The target is the bacterial sensory transduction protein RegX3: MGPPRVLIVEDEPNIVLSLEFLMKKAGLETEVVRDGRAALARLDGEPADVVILDLMLPGVDGFEILRELRSRPGWSQTRVVVLTARGRQNERERGLELGADDYVTKPFSTRELLERVKALLAGGADG

The starting design is a 91-residue minibinder: SRRRRFAALDLEDLEDLEDLDPEKAEEFARVLKREGAAGFARRSVAAARATGDIRSLYYFFYYLYYYYYGRDEPVRFSDRTMVRLVRIVLA

In silico complex, binder last:
């Protein structure tokens, strides 16, 4: 099998480029989608191993993307980390209820996010 | 709406900090180049030019700096330091 695949659903260039660099360094393959409509369309393709989903995307509710992802049988094994804003406790709780596996509050440590992604990939390999 | 000081890397909140030491900036740039970040830095420069929003370039380097050196010692990147970083990484 190829390297683990991470789908980054995020529109902020500074976050995307930093994550792409750091995850490539960690041996992960990355794919980036920058708007919610493209994210929904991407769900018709092959599933990623992990999705990093920014709930604050323009145009499409990030919770809708999460709901659609979880409604797709092909994505049932995909692990999802949501990026939330600080102080948005209802968004955290709602994301977890809709099937997110973990969350990270913006602003976040890129080191912490990478470690959480690695942990989800390790746990998924066990299941 | 209101931004909290610790909620994001807000460049205005960093304006009062001392600029990153030139020797540390050169070290950081060499680390980034050795780690293969030149292509990503070039893409960040191109994105900043295309949108006219230079903040993307600053945040790219800030996120990487804090990855390698931690967030316990916040720093400021002056325009002069940013030019130095870009020149060394893209050289």
């Amino acid at each position: 099998m190829g390297p683990p695949r991470v789908l980054i659903v995020e529109d902020e260039p500074n976050i995307v480029l930093s994550l792409e660099f750091l995850m490539k360094k960690a041996g992960l393959e990355t794919e980036v989608v920058r708007d919610g409509r493209a994210a929904l369309a991407r769900l018709d393709g092959e599933p990623a191993d992990v999705v990093i989903l920014d709930l604050m995307l323009p145009g499409v509710d990030g919770f809708e993307i999460l709901r659609e992802l979880r409604s797709r049988p092909g994505w049932s094994q995909t692990r999802v980390v949501v990026l939330t804003a600080r102080g948005r406790q209802n968004e955290r709780e709602r994301g977890l209820e809709l099937g997110a596996d973990d969350y990270v509050t913006k602003p976040f440590s890129t080191r912490e996010l990478l470690e959480r992604v690695k942990a989800l990939l390790a746990g998924g390999a066990d299941g | 709406s209101r931004r909290r000081r610790f909620a994001a890397l807000d460049l205005e909140d960093l304006e009062d900090l001392e600029d990153l030491d030139p020797e540390k900036a050169e070290e950081f740039a060499r680390v980034l180049k050795r780690e293969g970040a030149a292509g990503f830095a070039r893409r960040s420069v191109a994105a900043a030019r295309a949108t006219g929003d230079i903040r993307s370039l600053y945040y790219f380097f800030y996120y990487l700096y804090y990855y390698y050196y931690g967030r316990d010692e916040p720093v400021r990147f002056s325009d002069r330091t940013m030019v130095r970083l870009v020149r060394i990484v893209l050289a």

The binder's third and fourth helices lie against a helical face of the target, where Leu17, Phe21 and Leu22 form a nonpolar patch alongside Ser18 and the charged Glu20 and Lys25. The site extends to the target's stretch from Pro107 to Arg111. All structures and binding effects described here are computed, not measured. Each step makes one mutation in the best design so far.

The first step changes binder Glu35 to Phe. This second-helix glutamate rests against target Phe21 and forms a salt bridge with Lys25. The predicted interface is far worse than the starting one. No reliable binding pose emerges, perhaps because a ring cannot replace the charge pairing, and Glu35 stays.

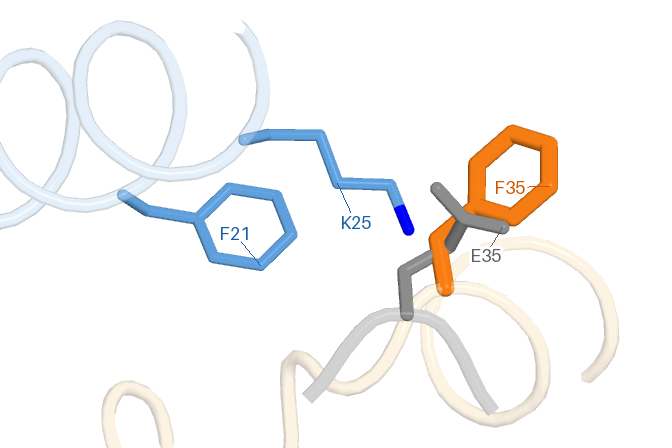
Glu35 to Phe, with the old side chain in gray, the new one in orange, and target Phe21 and Lys25 in blue. Throughout, dashed lines are the polar contacts of just the one model drawn; the discussion ignores those that don't recur across predictions.

Next comes Ala7 to Val, in a binder loop that just grazes target Pro107. Once this mutation is made, the modelled interaction is severely undermined. The binder has no dependable placement, a loss that so faint a contact does not explain.

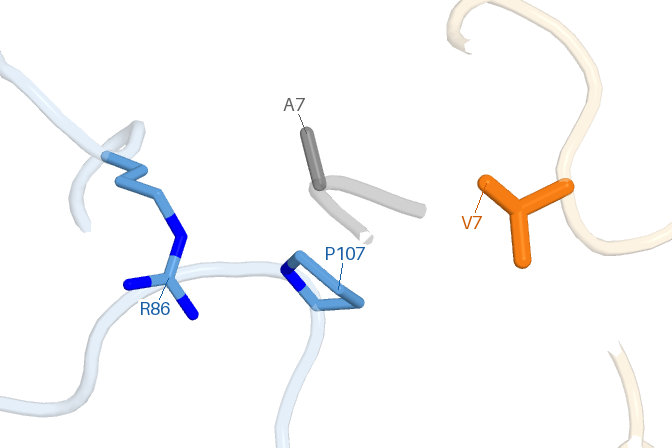
Ala7 to Val, overlaid on the earlier pose, near target Arg86 and Pro107.

On the binder's third helix, Phe40 to Val replaces a ring lying across target Leu17, Glu20 and Phe21. The variant is predicted to perform far worse, with no settled pose. Valine's branching near the backbone may suit this helix poorly.

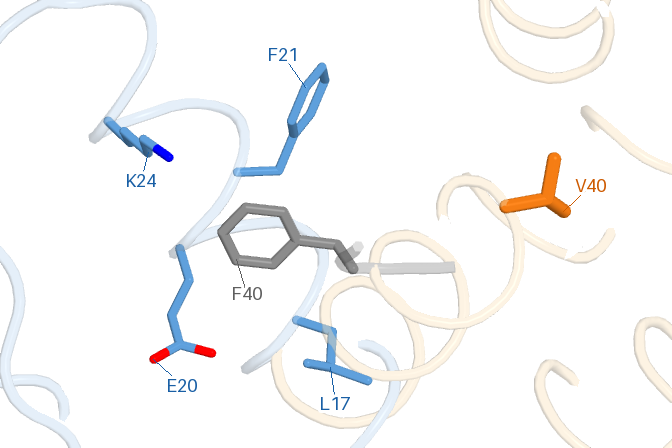
Phe40 to Val, overlaid on the earlier pose, with target Leu17, Glu20, Phe21 and Lys24.

Binder Phe40 to Lys trades the same ring for a flexible, positive side chain. This greatly impairs computed binding and leaves the pose uncertain. Although target Glu20 offers an opposite charge, lysine may be uncomfortable beside the nonpolar Leu17 and Phe21.

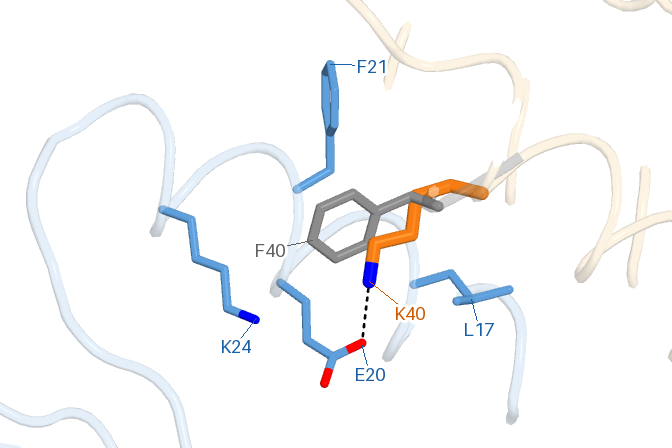
Phe40 to Lys, with target Leu17, Glu20, Phe21 and Lys24.

Leu64 to Phe alters a residue of the binder's fourth helix that nestles against target Ser18, Phe21 and Leu22. With this mutation, engagement is expected to be badly impaired. No convincing complex forms in the model, suggesting that the space fits leucine but not a larger, rigid ring.

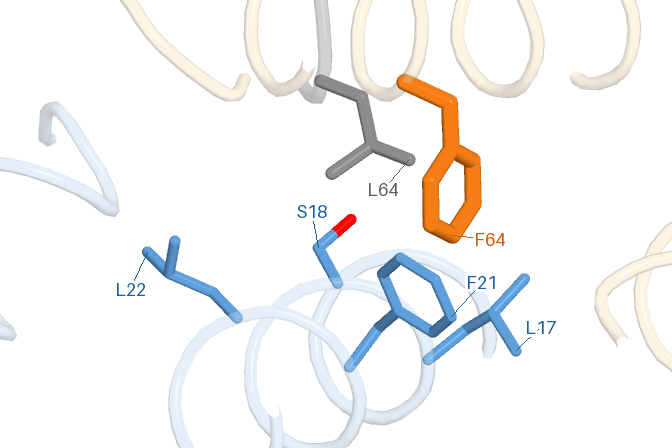
Leu64 to Phe, among target Leu17, Ser18, Phe21 and Leu22.

Binder Phe40 to Ala cuts the ring touching target Leu17, Glu20 and Phe21 down to a methyl group. Predicted binding is about as strong as before. The pose shifts, alanine only brushes target Leu17 and Phe21, and binder Glu35 loses its contact with Phe21. The ring therefore seems dispensable, and its loss alone cannot explain the valine and lysine results. With nothing gained, Phe40 stays.

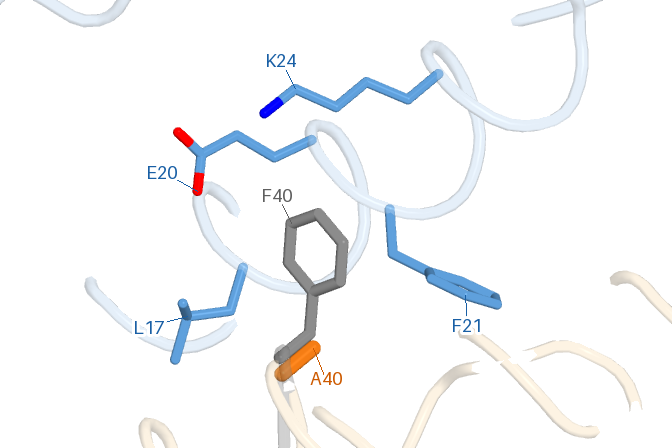
Phe40 to Ala, with target Leu17, Glu20, Phe21 and Lys24.

Tyr68 to Glu replaces a ring on the binder's fourth helix that leans on target Phe21. The computed interface is worse than that of the best design so far. In a shifted pose, glutamate lies against target Leu22 and Arg111 without forming a salt bridge, probably a poor exchange for aromatic packing.

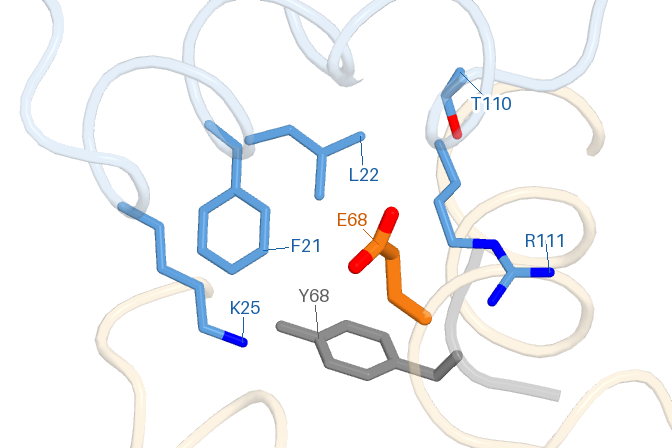
Tyr68 to Glu, near target Phe21, Leu22, Lys25 and Arg111.

Binder Phe40 to Arg puts a long, positive side chain where the ring meets target Leu17, Glu20 and Phe21. The modelled interaction is sharply weakened, and no pose can be trusted. As with lysine, a charge beside the nonpolar patch is a plausible cause.

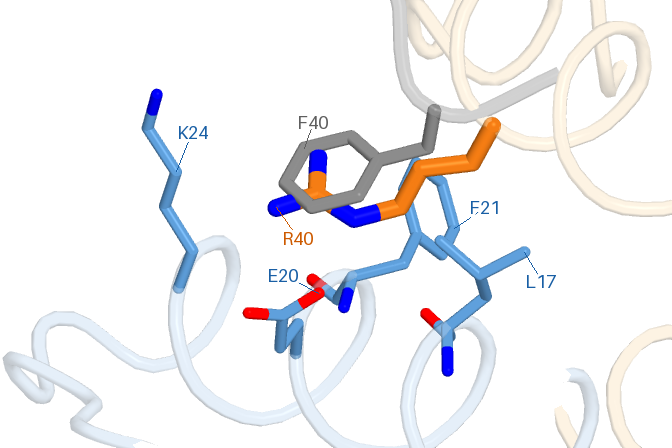
Phe40 to Arg, with target Leu17, Glu20, Phe21 and Lys24.

Tyr67 to Leu changes a fourth-helix binder residue that touches target Leu22 and Arg111 and makes a backbone hydrogen bond to the latter. In the prediction, this variant performs far worse. Its placement is unresolved. Leucine could still make the backbone bond, so the ring's reach and flat surface are probably what is missed.

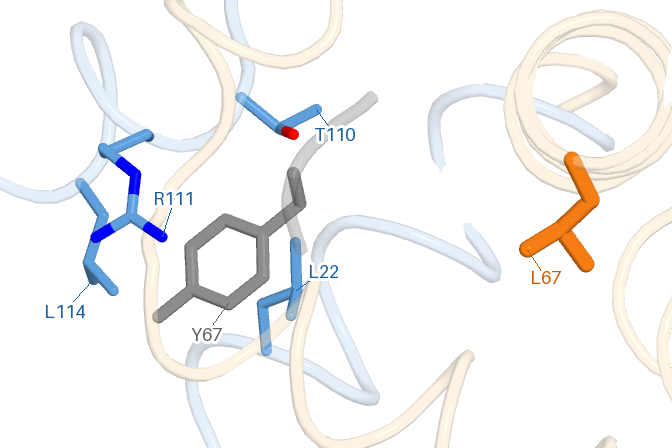
Tyr67 to Leu, overlaid on the earlier pose, with target Leu22, Thr110, Arg111 and Leu114.

One helical turn away, binder Tyr63 to Asn replaces a ring resting on target Ile15 and Thr110. This improves predicted binding. The binder repositions, and asparagine hydrogen-bonds to target Asn14 and Ser18, sits against Ser18 and Thr110, and makes a backbone hydrogen bond to Thr110. A small amide appears to suit these polar neighbours. Asn63 is carried forward.

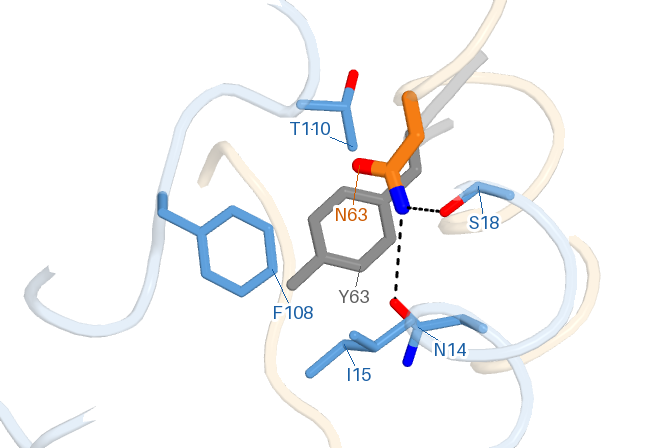
Tyr63 to Asn, with target Asn14, Ile15, Ser18 and Thr110.

Tyr66 to Asp changes a residue on the same binder helix that has no consistent contact with the target. If the binder takes on this mutation, its engagement is expected to be enhanced. Aspartate hydrogen-bonds to target Ser109 and Thr110, and to the backbone of Thr110. Hydroxyls and exposed backbone amides at the start of a helix are natural partners for a carboxylate, which likely explains the gain. Asp66 joins Asn63.

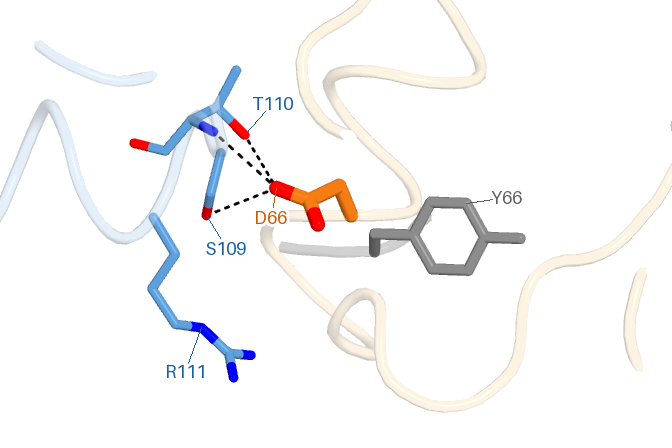
Tyr66 to Asp, beside target Ser109, Thr110 and Arg111.

Ala37 to Asn enlarges a residue on the binder's third helix that sits against target Phe21. Modelled binding is far weaker than in the best design so far. Asparagine still touches Phe21, but the pose moves. Despite some new contacts elsewhere, backbone hydrogen bonds are lost between binder Ala8 and target Phe108, and between binder Asn63 and target Thr110. The larger, polar group may push the binder out of alignment, and Ala37 stays.

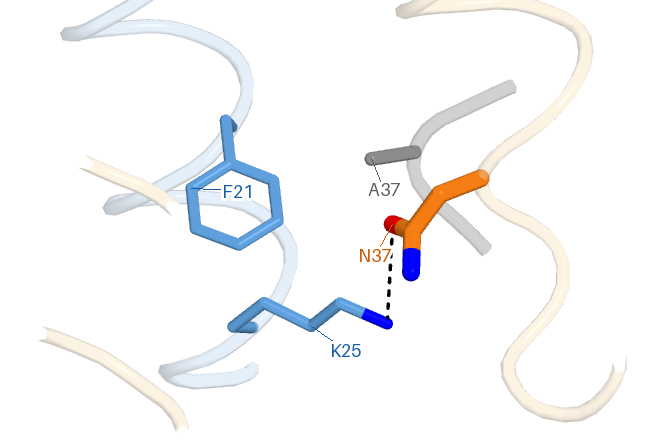
Ala37 to Asn, beside target Phe21 and Lys25.

Binder Asn63 to Tyr restores the original ring, now alongside Asp66, in place of an asparagine that contacts and hydrogen-bonds with target Ser18 and Thr110. The predicted interface is about equal to that of the best design so far. Tyrosine lies against target Ile15, Pro107, Phe108 and Thr110. Binder Ser56 and Tyr67 gain hydrogen bonds, while Ala8 loses its bond to target Phe108 and Asp66 its bond to Ser109. These changes may cancel out, so asparagine's earlier advantage seems to depend on context. Asn63 is kept.

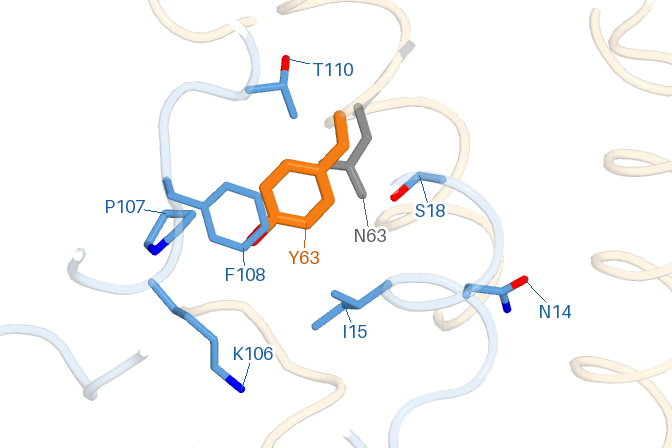
Asn63 to Tyr, with target Ile15, Ser18, Pro107, Phe108 and Thr110.

Ser44 to Leu adds bulk where the binder's third helix lightly touches target Leu17. Once it is made, the computed interaction is heavily undermined. No clear pose remains, possibly because leucine needs more room than the gap allows.

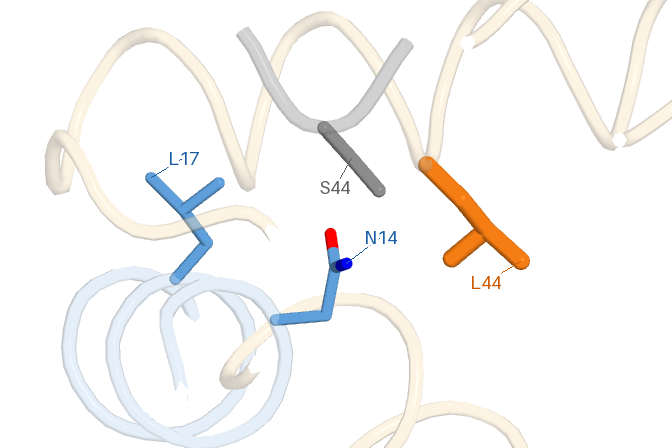
Ser44 to Leu, overlaid on the earlier pose, near target Asn14 and Leu17.

Ser56 to Asp places a charge on the binder's fourth helix, where serine skims target Glu12 and Asn14. The variant is predicted to perform better than the best design so far. Aspartate only grazes target Pro13 and Asn14, and binder Phe40 loses its packing against target Leu17, so the contacts offer no clear explanation. Asp56 is carried forward.

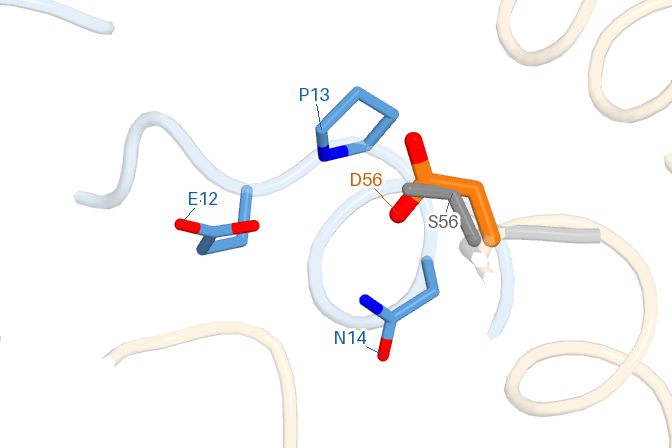
Ser56 to Asp, near target Glu12, Pro13 and Asn14.

Gly36 to Ile adds a branched side chain to a binder loop that makes slight contact with target Phe21. Predicted binding suffers greatly, and the complex is left poorly defined. The loop may need glycine's backbone freedom or its small size, and Gly36 stays.

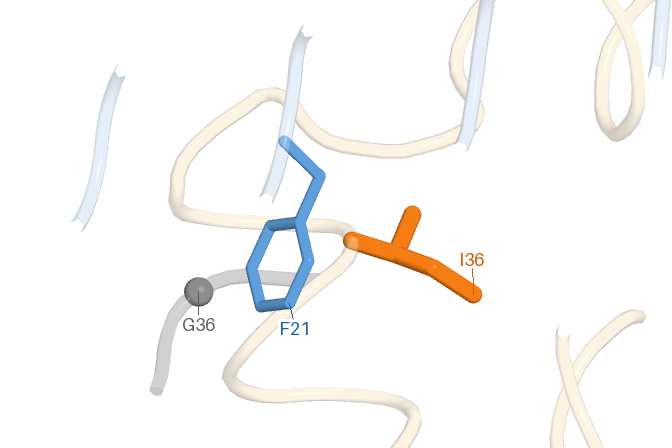
Gly36 to Ile, overlaid on the earlier pose, beside target Phe21.

The best design overall combines Tyr63 to Asn, Tyr66 to Asp and Ser56 to Asp. Its interface is modelled with confidence, and it is predicted to bind far better than the start.

Its sequence is: SRRRRFAALDLEDLEDLEDLDPEKAEEFARVLKREGAAGFARRSVAAARATGDIRDLYYFFYNLYDYYYGRDEPVRFSDRTMVRLVRIVLA

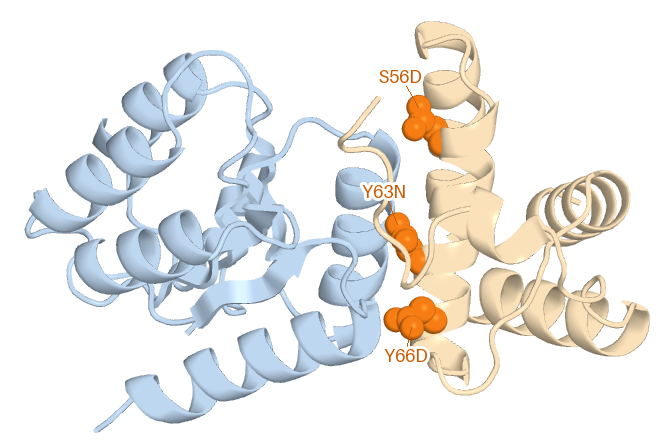
The final complex, with the target in pale blue, the binder in pale orange, and binder Asp56, Asn63 and Asp66 as orange spheres.

Against this target, the predictions favor a binder that covers the nonpolar patch with closely fitting side chains. Binder Ala37 and Leu64 meet target Phe21, binder Phe60 meets Leu17, and the ring of binder Tyr67 spans Leu22, Arg111 and Leu114. At the rim, binder Glu35 and Arg43 form salt bridges with target Lys25 and Glu20, respectively.

Beside that patch, they favor short polar side chains: Asp66 to hydrogen-bond with the target from Ser109 to Arg111, and Asp56 for reasons that remain unclear. Binder position 63 takes asparagine to pair with target Asn14 and Ser18, although tyrosine does about as well once Asp66 is present. Position 40 accepts phenylalanine or alanine, but not valine, lysine or arginine. The predictions also argue against added bulk at binder positions 7, 36, 37, 44 and 64, and against giving up the charge of Glu35 or the rings of Tyr67 and Tyr68, though each of these cautions rests on a single mutation.